User: I have a minibinder designed against trans-L-3-hydroxyproline dehydratase from Pteriomorphia.

Target: MPLTLPVKVSTTEMHTGGEPCRIVESGLPVLQGATLLDKINYMRNNLDEYRRLLMWEPRGHSDMFGMLLVTPDIESCDFACIFIHNEGCSTMCGHALIAFGRYAIEKGLVKTITSPETRVNIQCPCGPVTAYVTYDGKSTSAVRFQSVPCFVFKTGSDLHFCLE

Starting design: MKLLDPLYIGSKLIAPFDEEVLAILRAHLRGAKITSIRREGNRIIVRYKYPKSDREYTMIYELN

A model of the two together, with the target as the first chain:
Amino acid sequence: MPLTLPVKVSTTEMHTGGEPCRIVESGLPVLQGATLLDKINYMRNNLDEYRRLLMWEPRGHSDMFGMLLVTPDIESCDFACIFIHNEGCSTMCGHALIAFGRYAIEKGLVKTITSPETRVNIQCPCGPVTAYVTYDGKSTSAVRFQSVPCFVFKTGSDLHFCLE
Amino acid sequence: MKLLDPLYIGSKLIAPFDEEVLAILRAHLRGAKITSIRREGNRIIVRYKYPKSDREYTMIYELN
Repeated sequence: MPLTLPVKVSTTEMHTGGEPCRIVESGLPVLQGATLLDKINYMRNNLDEYRRLLMWEPRGHSDMFGMLLVTPDIESCDFACIFIHNEGCSTMCGHALIAFGRYAIEKGLVKTITSPETRVNIQCPCGPVTAYVTYDGKSTSAVRFQSVPCFVFKTGSDLHFCLE
Repeated sequence: MKLLDPLYIGSKLIAPFDEEVLAILRAHLRGAKITSIRREGNRIIVRYKYPKSDREYTMIYELN
């Protein structure tokens, strides 16, 4: 189904080491579903035109990567993320999580900010991840994270991997 | 950065923009040819084309 104009989608454009990350702030219809996986399925089945709008030329390219912020379904997580790219959705993206960790702190979205390191608990499709963001009281810098063990599975044409 | 269509690169961009802005532009316009870029206050206005098309697009970045 084609998008009905006008369409307004707000994003923050970031990169990690030259790899792009488009963080979607608003403008998509509400993703339906009780769990993160339900919301991912809703995105695939009902909102794929928004993914193409954001990821394909002229606004994106074959290497563009994006992230949707949604309400977590795990109590210990502060945020939940859906990763999108040119061909579909993925279960994990390290460069996107690095960008998001910095974004969340710099935008004031994290409740408890600590220095020299702030902890951000993020629900990803492959499980919860804790990002540890170096923060000096004014700006963010290095990000490291600890993920649960992942497994490779195939969804449509996608392959999903754990990060180190 | 907000809902603004960014991005362009030309030789004239060179001097006034810091390294992080250039890194974002390179990442987000991979494969495009930028035909003009200018700064208006906290906005960067970029025009660009892809090689396969005569269409020219405009993106506007808002710096934070």

How does it sit?

Expert: The binder's first helix lays A23, I24, A27 and H28 over target E13, H15 and P20, with H28 hydrogen-bonding to E13. Binder R30 forms salt bridges with target E19 and D63, while binder Y48, Y50, Y57 and M59 meet the target loop spanning E57 to G60. All structures and effects here are computed, and none is confirmed by experiment.

User: Does L3M+A27V retain less predicted affinity than the starting baseline?

Expert: Yes, it retains less, and no reliable pose emerges. Binder L3 has no steady contact, but A27 rests on target P20 and hydrogen-bonds to H61 through its backbone. A branched valine may crowd that spot, though the swaps are not tested separately.

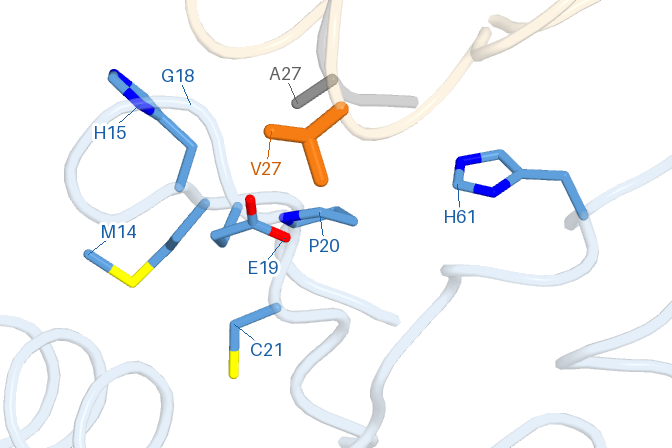
A27V overlaid on the earlier pose near target P20 and H61, with the old side chain gray, the new one orange and target residues blue. The close-ups each come from a single predicted structure, whose polar contacts are dashed; some don't hold up in repeat predictions, and the text doesn't count them.

User: Does G10E+M59Q enhance predicted binding?

Expert: Yes, it does, and it becomes the baseline. Where glycine had no steady contact, binder E10 forms a salt bridge with target K8 and backbone hydrogen bonds with V9 and T11. Binder Y8 also pairs with the target backbone, and K12 reaches target E25. Q59 only grazes target R59, which methionine packed against. The gain plausibly comes from strand pairing, which flexible glycine tends to discourage.

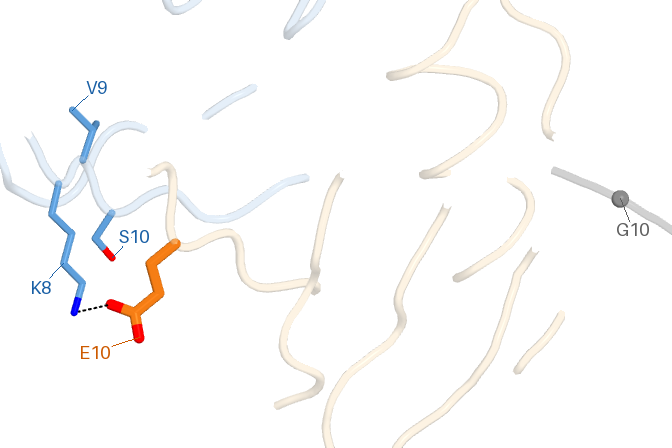
G10E beside target K8, V9 and S10, with the old binder overlaid on the new pose.

User: Sort H28Y+Q59H: stronger, weaker or no change?

Expert: Much weaker in the prediction, with no dependable pose. Binder H28 nestles among target E13, P20, R22 and M64, hydrogen-bonding to E13 and the M14 backbone. Tyrosine is longer and probably cannot reproduce that fit. Binder Q59 has little contact to lose.

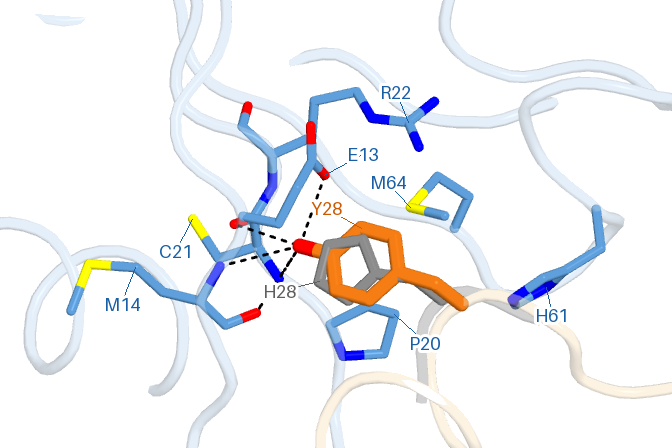
H28Y among target E13, P20, R22 and M64.

User: My colleague thinks I14M+P16R binds more poorly than the baseline. Is that true?

Expert: The prediction agrees, by a wide margin, and leaves the pose uncertain. Binder I14 packs against target T12, M14 and Y103, while P16 makes no steady contact. Both swaps add flexibility, but the contacts do not explain the loss.

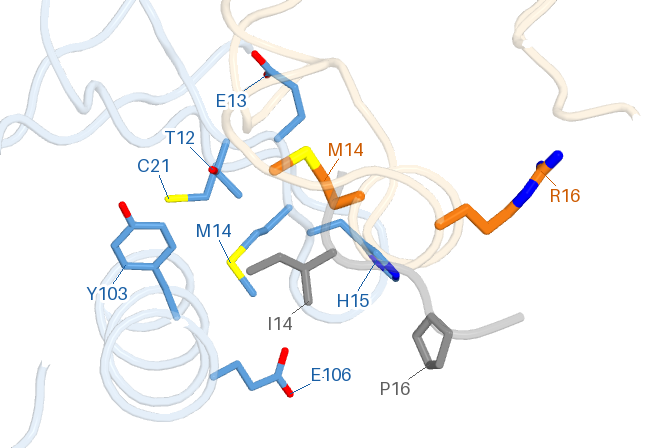
I14M+P16R overlaid on the earlier pose near target T12, M14 and Y103.

User: Does E10G+K12R retain less predicted affinity?

Expert: Yes, far less. The pose shifts, and both binder positions lose their backbone pairing and their salt bridges, to target K8 and E25. Binder L7 also leaves target V7, L53 and R59. Arginine keeps the charge, so glycine loosening the strand is the likelier cause.

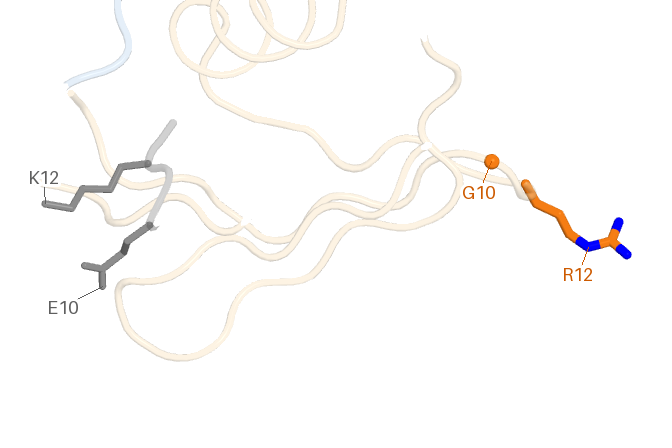
E10G+K12R with the old binder overlaid on the new pose and no target residue close enough to draw.

User: Does S11A+I14M enhance predicted binding?

Expert: Yes, greatly, and this is the new baseline. Binder A11 gives up serine's hydrogen bonds to target T11 and E13 but still packs on E13. Binder M14 pairs with the E13 backbone, keeps contact with target M14 and Y103, and reaches R102 and E106. Methionine's length may suit that helix face, yet the same swap fares badly alongside P16R, so context matters and neither swap earns sole credit.

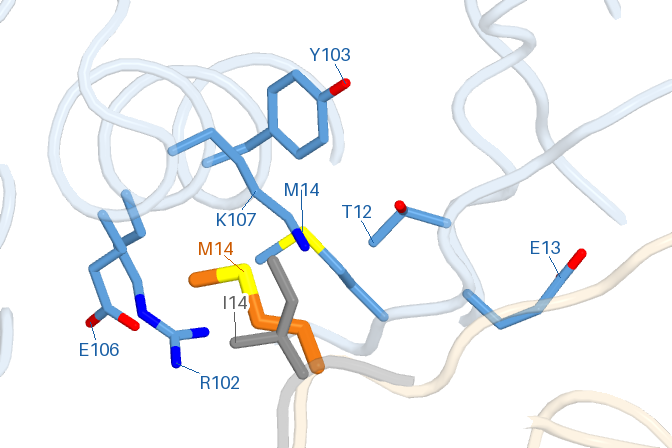
I14M against target M14, R102, Y103 and E106.

User: Which bin does M14N+H28Y belong in: stronger, weaker or no change?

Expert: Weaker, with a large predicted loss and no trustworthy pose. Asparagine is short and polar where binder M14 packs against the target helix, and tyrosine again displaces the hydrogen-bonding H28. Either could be responsible.

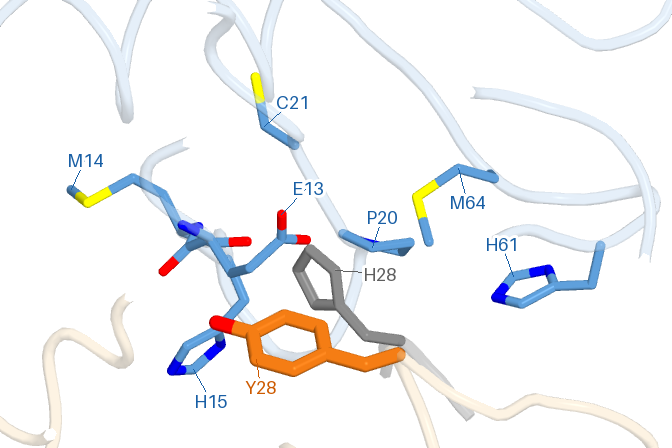
H28Y near target E13, M14, P20 and M64.

User: My colleague expects P6A+Y50W to bind more poorly. Your opinion?

Expert: It is predicted to bind far more poorly, without a settled pose. Binder P6 touches target L53 and pairs with the V7 backbone, while Y50 lies on target E57 and P58. Losing proline may loosen the approach to the strand, but this step cannot separate that from tryptophan's bulk.

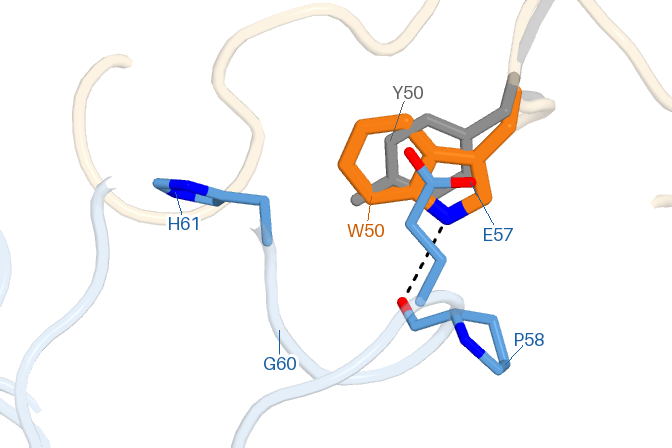
Y50W beside target E57, P58, G60 and H61.

User: Does P16R+Y50W retain less predicted affinity?

Expert: No, it holds more and becomes the baseline. Binder R16 packs against and hydrogen-bonds to target S139, a contact proline lacked. W50 keeps target E57 and P58, spreads onto G60 and H61, and hydrogen-bonds to the backbone of P58 instead of G60. The broader ring seems to suit this loop, which casts suspicion on P6A in the previous step. R16 and M14 also coexist here, so their earlier poor showing depends on the surrounding sequence.

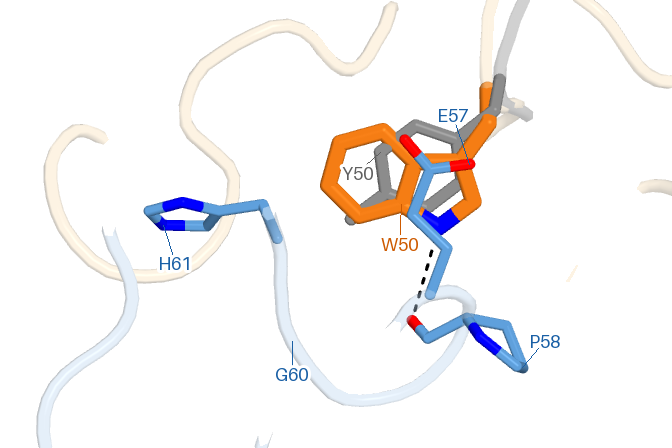
Y50W at the target loop containing E57, P58, G60 and H61.

User: Does H28I+W50Y enhance predicted binding?

Expert: No, it reduces it sharply, and the pose is unresolved. Isoleucine cannot make the side-chain hydrogen bonds of binder H28. Tyrosine at binder position 50 is smaller than tryptophan but serves in earlier baselines, so H28I is the likelier culprit.

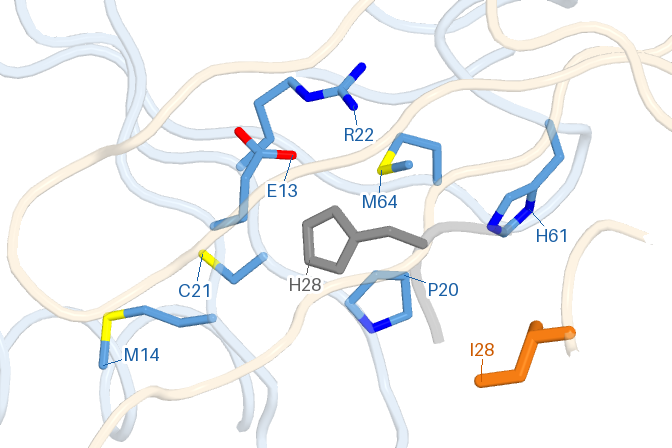
H28I overlaid on the earlier pose near target E13, P20 and M64.

User: Sort I9L+T35L: stronger, weaker or unchanged?

Expert: Predicted to be much weaker. Binder I9 packs against target T11, R22, L54 and R59, whereas L9 holds nothing steadily. The pose moves, and binder P6 and L7 lose contacts too. Position 35 makes no steady contact either way. Isoleucine's branching near the backbone may favor the strand, though T35L could also disturb the fold.

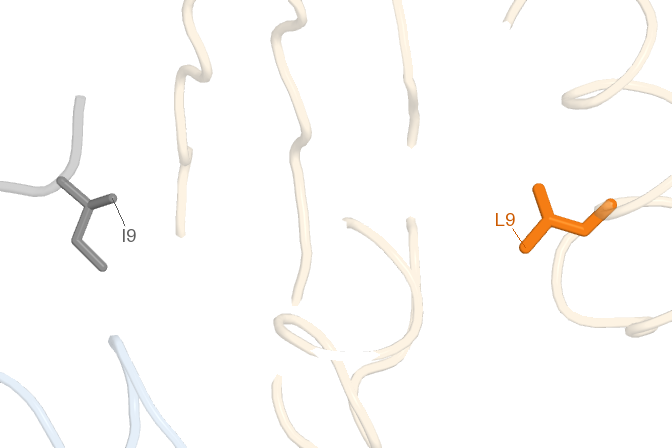
I9L with the old binder overlaid on the new pose and no target residue near enough to draw.

User: Is my colleague right that H28N+L29Y should bind more poorly?

Expert: Yes, the computed drop is large, and no convincing pose remains. Binder L29 only brushes target H61. Asparagine can hydrogen-bond but lacks the ring of binder H28, suggesting that the site needs shape as well as polarity, although L29Y may contribute.

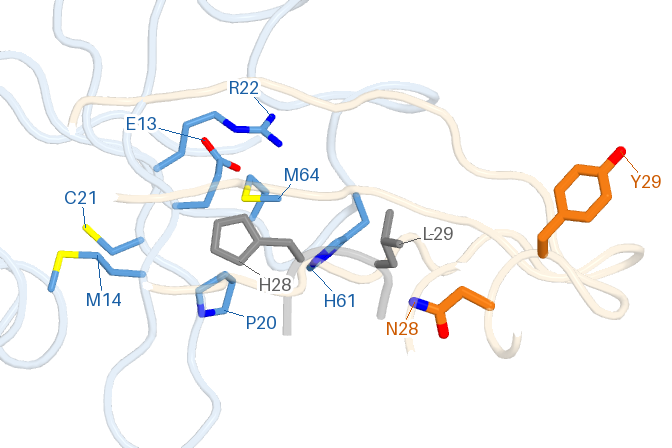
H28N+L29Y overlaid on the earlier pose near target E13, P20 and H61.

User: Does I24A+L29F retain less predicted affinity?

Expert: Yes, much less. Binder I24 covers target E13, M14 and H15, while alanine just grazes H15. F29, like leucine, hardly meets target H61. Binder I9 and H28 also lose target R22, and binder M14 loses R102. Removing bulk at position 24 probably loosens the surrounding packing.

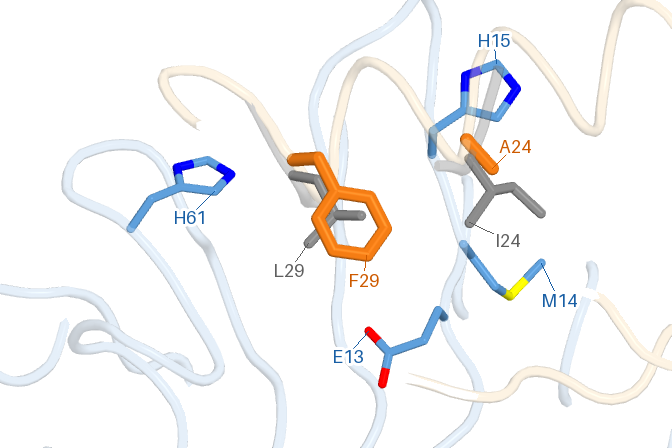
I24A+L29F near target E13, M14, H15 and H61.

User: Does A11I+L13I enhance predicted binding?

Expert: No, it lowers it greatly. Both binder positions meet target E13 much as before, so their own contacts do not explain it. Some contacts appear elsewhere, but binder P6 loses its pairing with target V7, and L7 leaves V9 and L54. Perhaps the added branching nudges the strand.

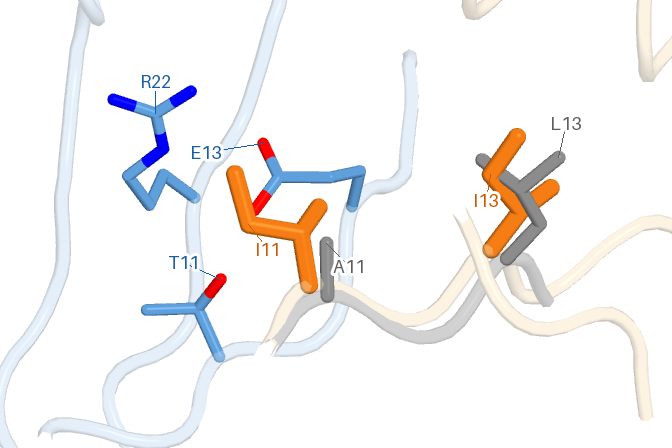
A11I+L13I beside target T11, E13 and R22.

User: Where does D5S+A27H fall: stronger, weaker or no change?

Expert: Far weaker by prediction, with no credible pose. Serine cannot keep the salt bridge from binder D5 to target R59, and histidine adds bulk where binder A27 meets target P20. As with valine, crowding is plausible but not isolated.

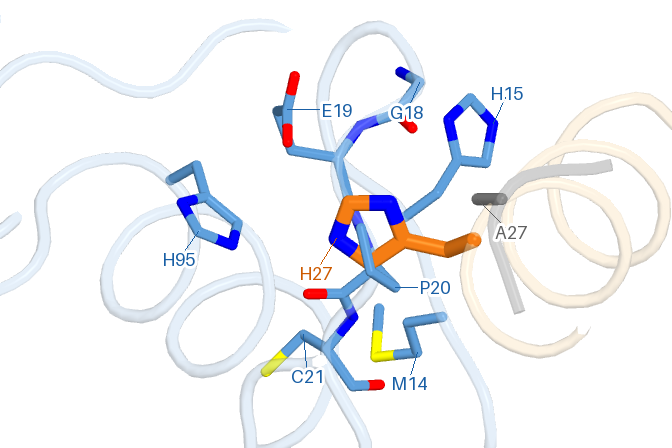
A27H overlaid on the earlier pose near target G18, E19 and P20.

User: My colleague thinks E10N+R16K binds more poorly. Is that so?

Expert: No, predicted binding is comparable, and the baseline stays. Binder N10 loses the salt bridge to target K8 but keeps the backbone pairing. K16 still hydrogen-bonds to target S139 and adds the K138 backbone and a salt bridge to E106. Either the K8 bridge is dispensable or lysine offsets its loss.

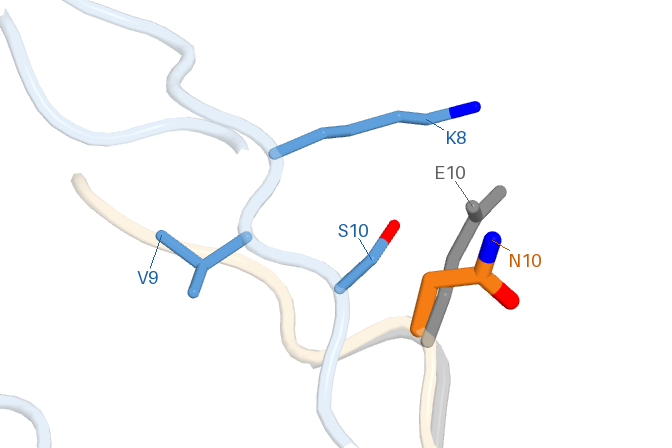
E10N beside target K8, V9 and S10.

User: Which design comes out best?

Expert: The one carrying G10E+M59Q, S11A+I14M and P16R+Y50W. It has a confident modelled interface and is predicted to bind far better than the start.

Final design: MKLLDPLYIEAKLMARFDEEVLAILRAHLRGAKITSIRREGNRIIVRYKWPKSDREYTQIYELN

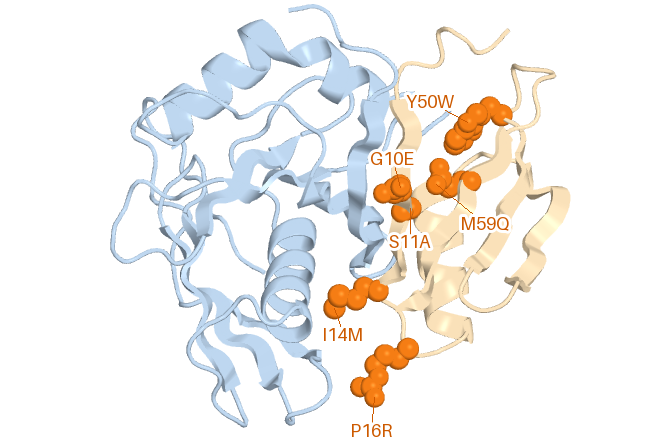
The final complex, with the target pale blue, the binder pale orange and side chains that differ from the start as orange spheres.

User: What does this target want from a binder?

Expert: The predictions favor a binder strand paired along target V7 to E13. That means keeping P6, hydrophobic L7 and I9, glutamate or asparagine at position 10, small A11, and K12 facing target E25. Binder M14 reaches the target helix, and arginine or lysine at 16 meets target S139.

On the binder's helix, they favor bulky I24, small A27 and the hydrogen-bonding ring of H28. A broad aromatic at binder position 50 covers the loop around target P58, while binder D5 and R30 supply salt bridges.

They disfavor glycine at binder position 10, leucine at 9, shrinking 24, enlarging 27 and replacing H28. Since every step pairs its swaps, these preferences remain inferences, and a swap's effect can depend on its company.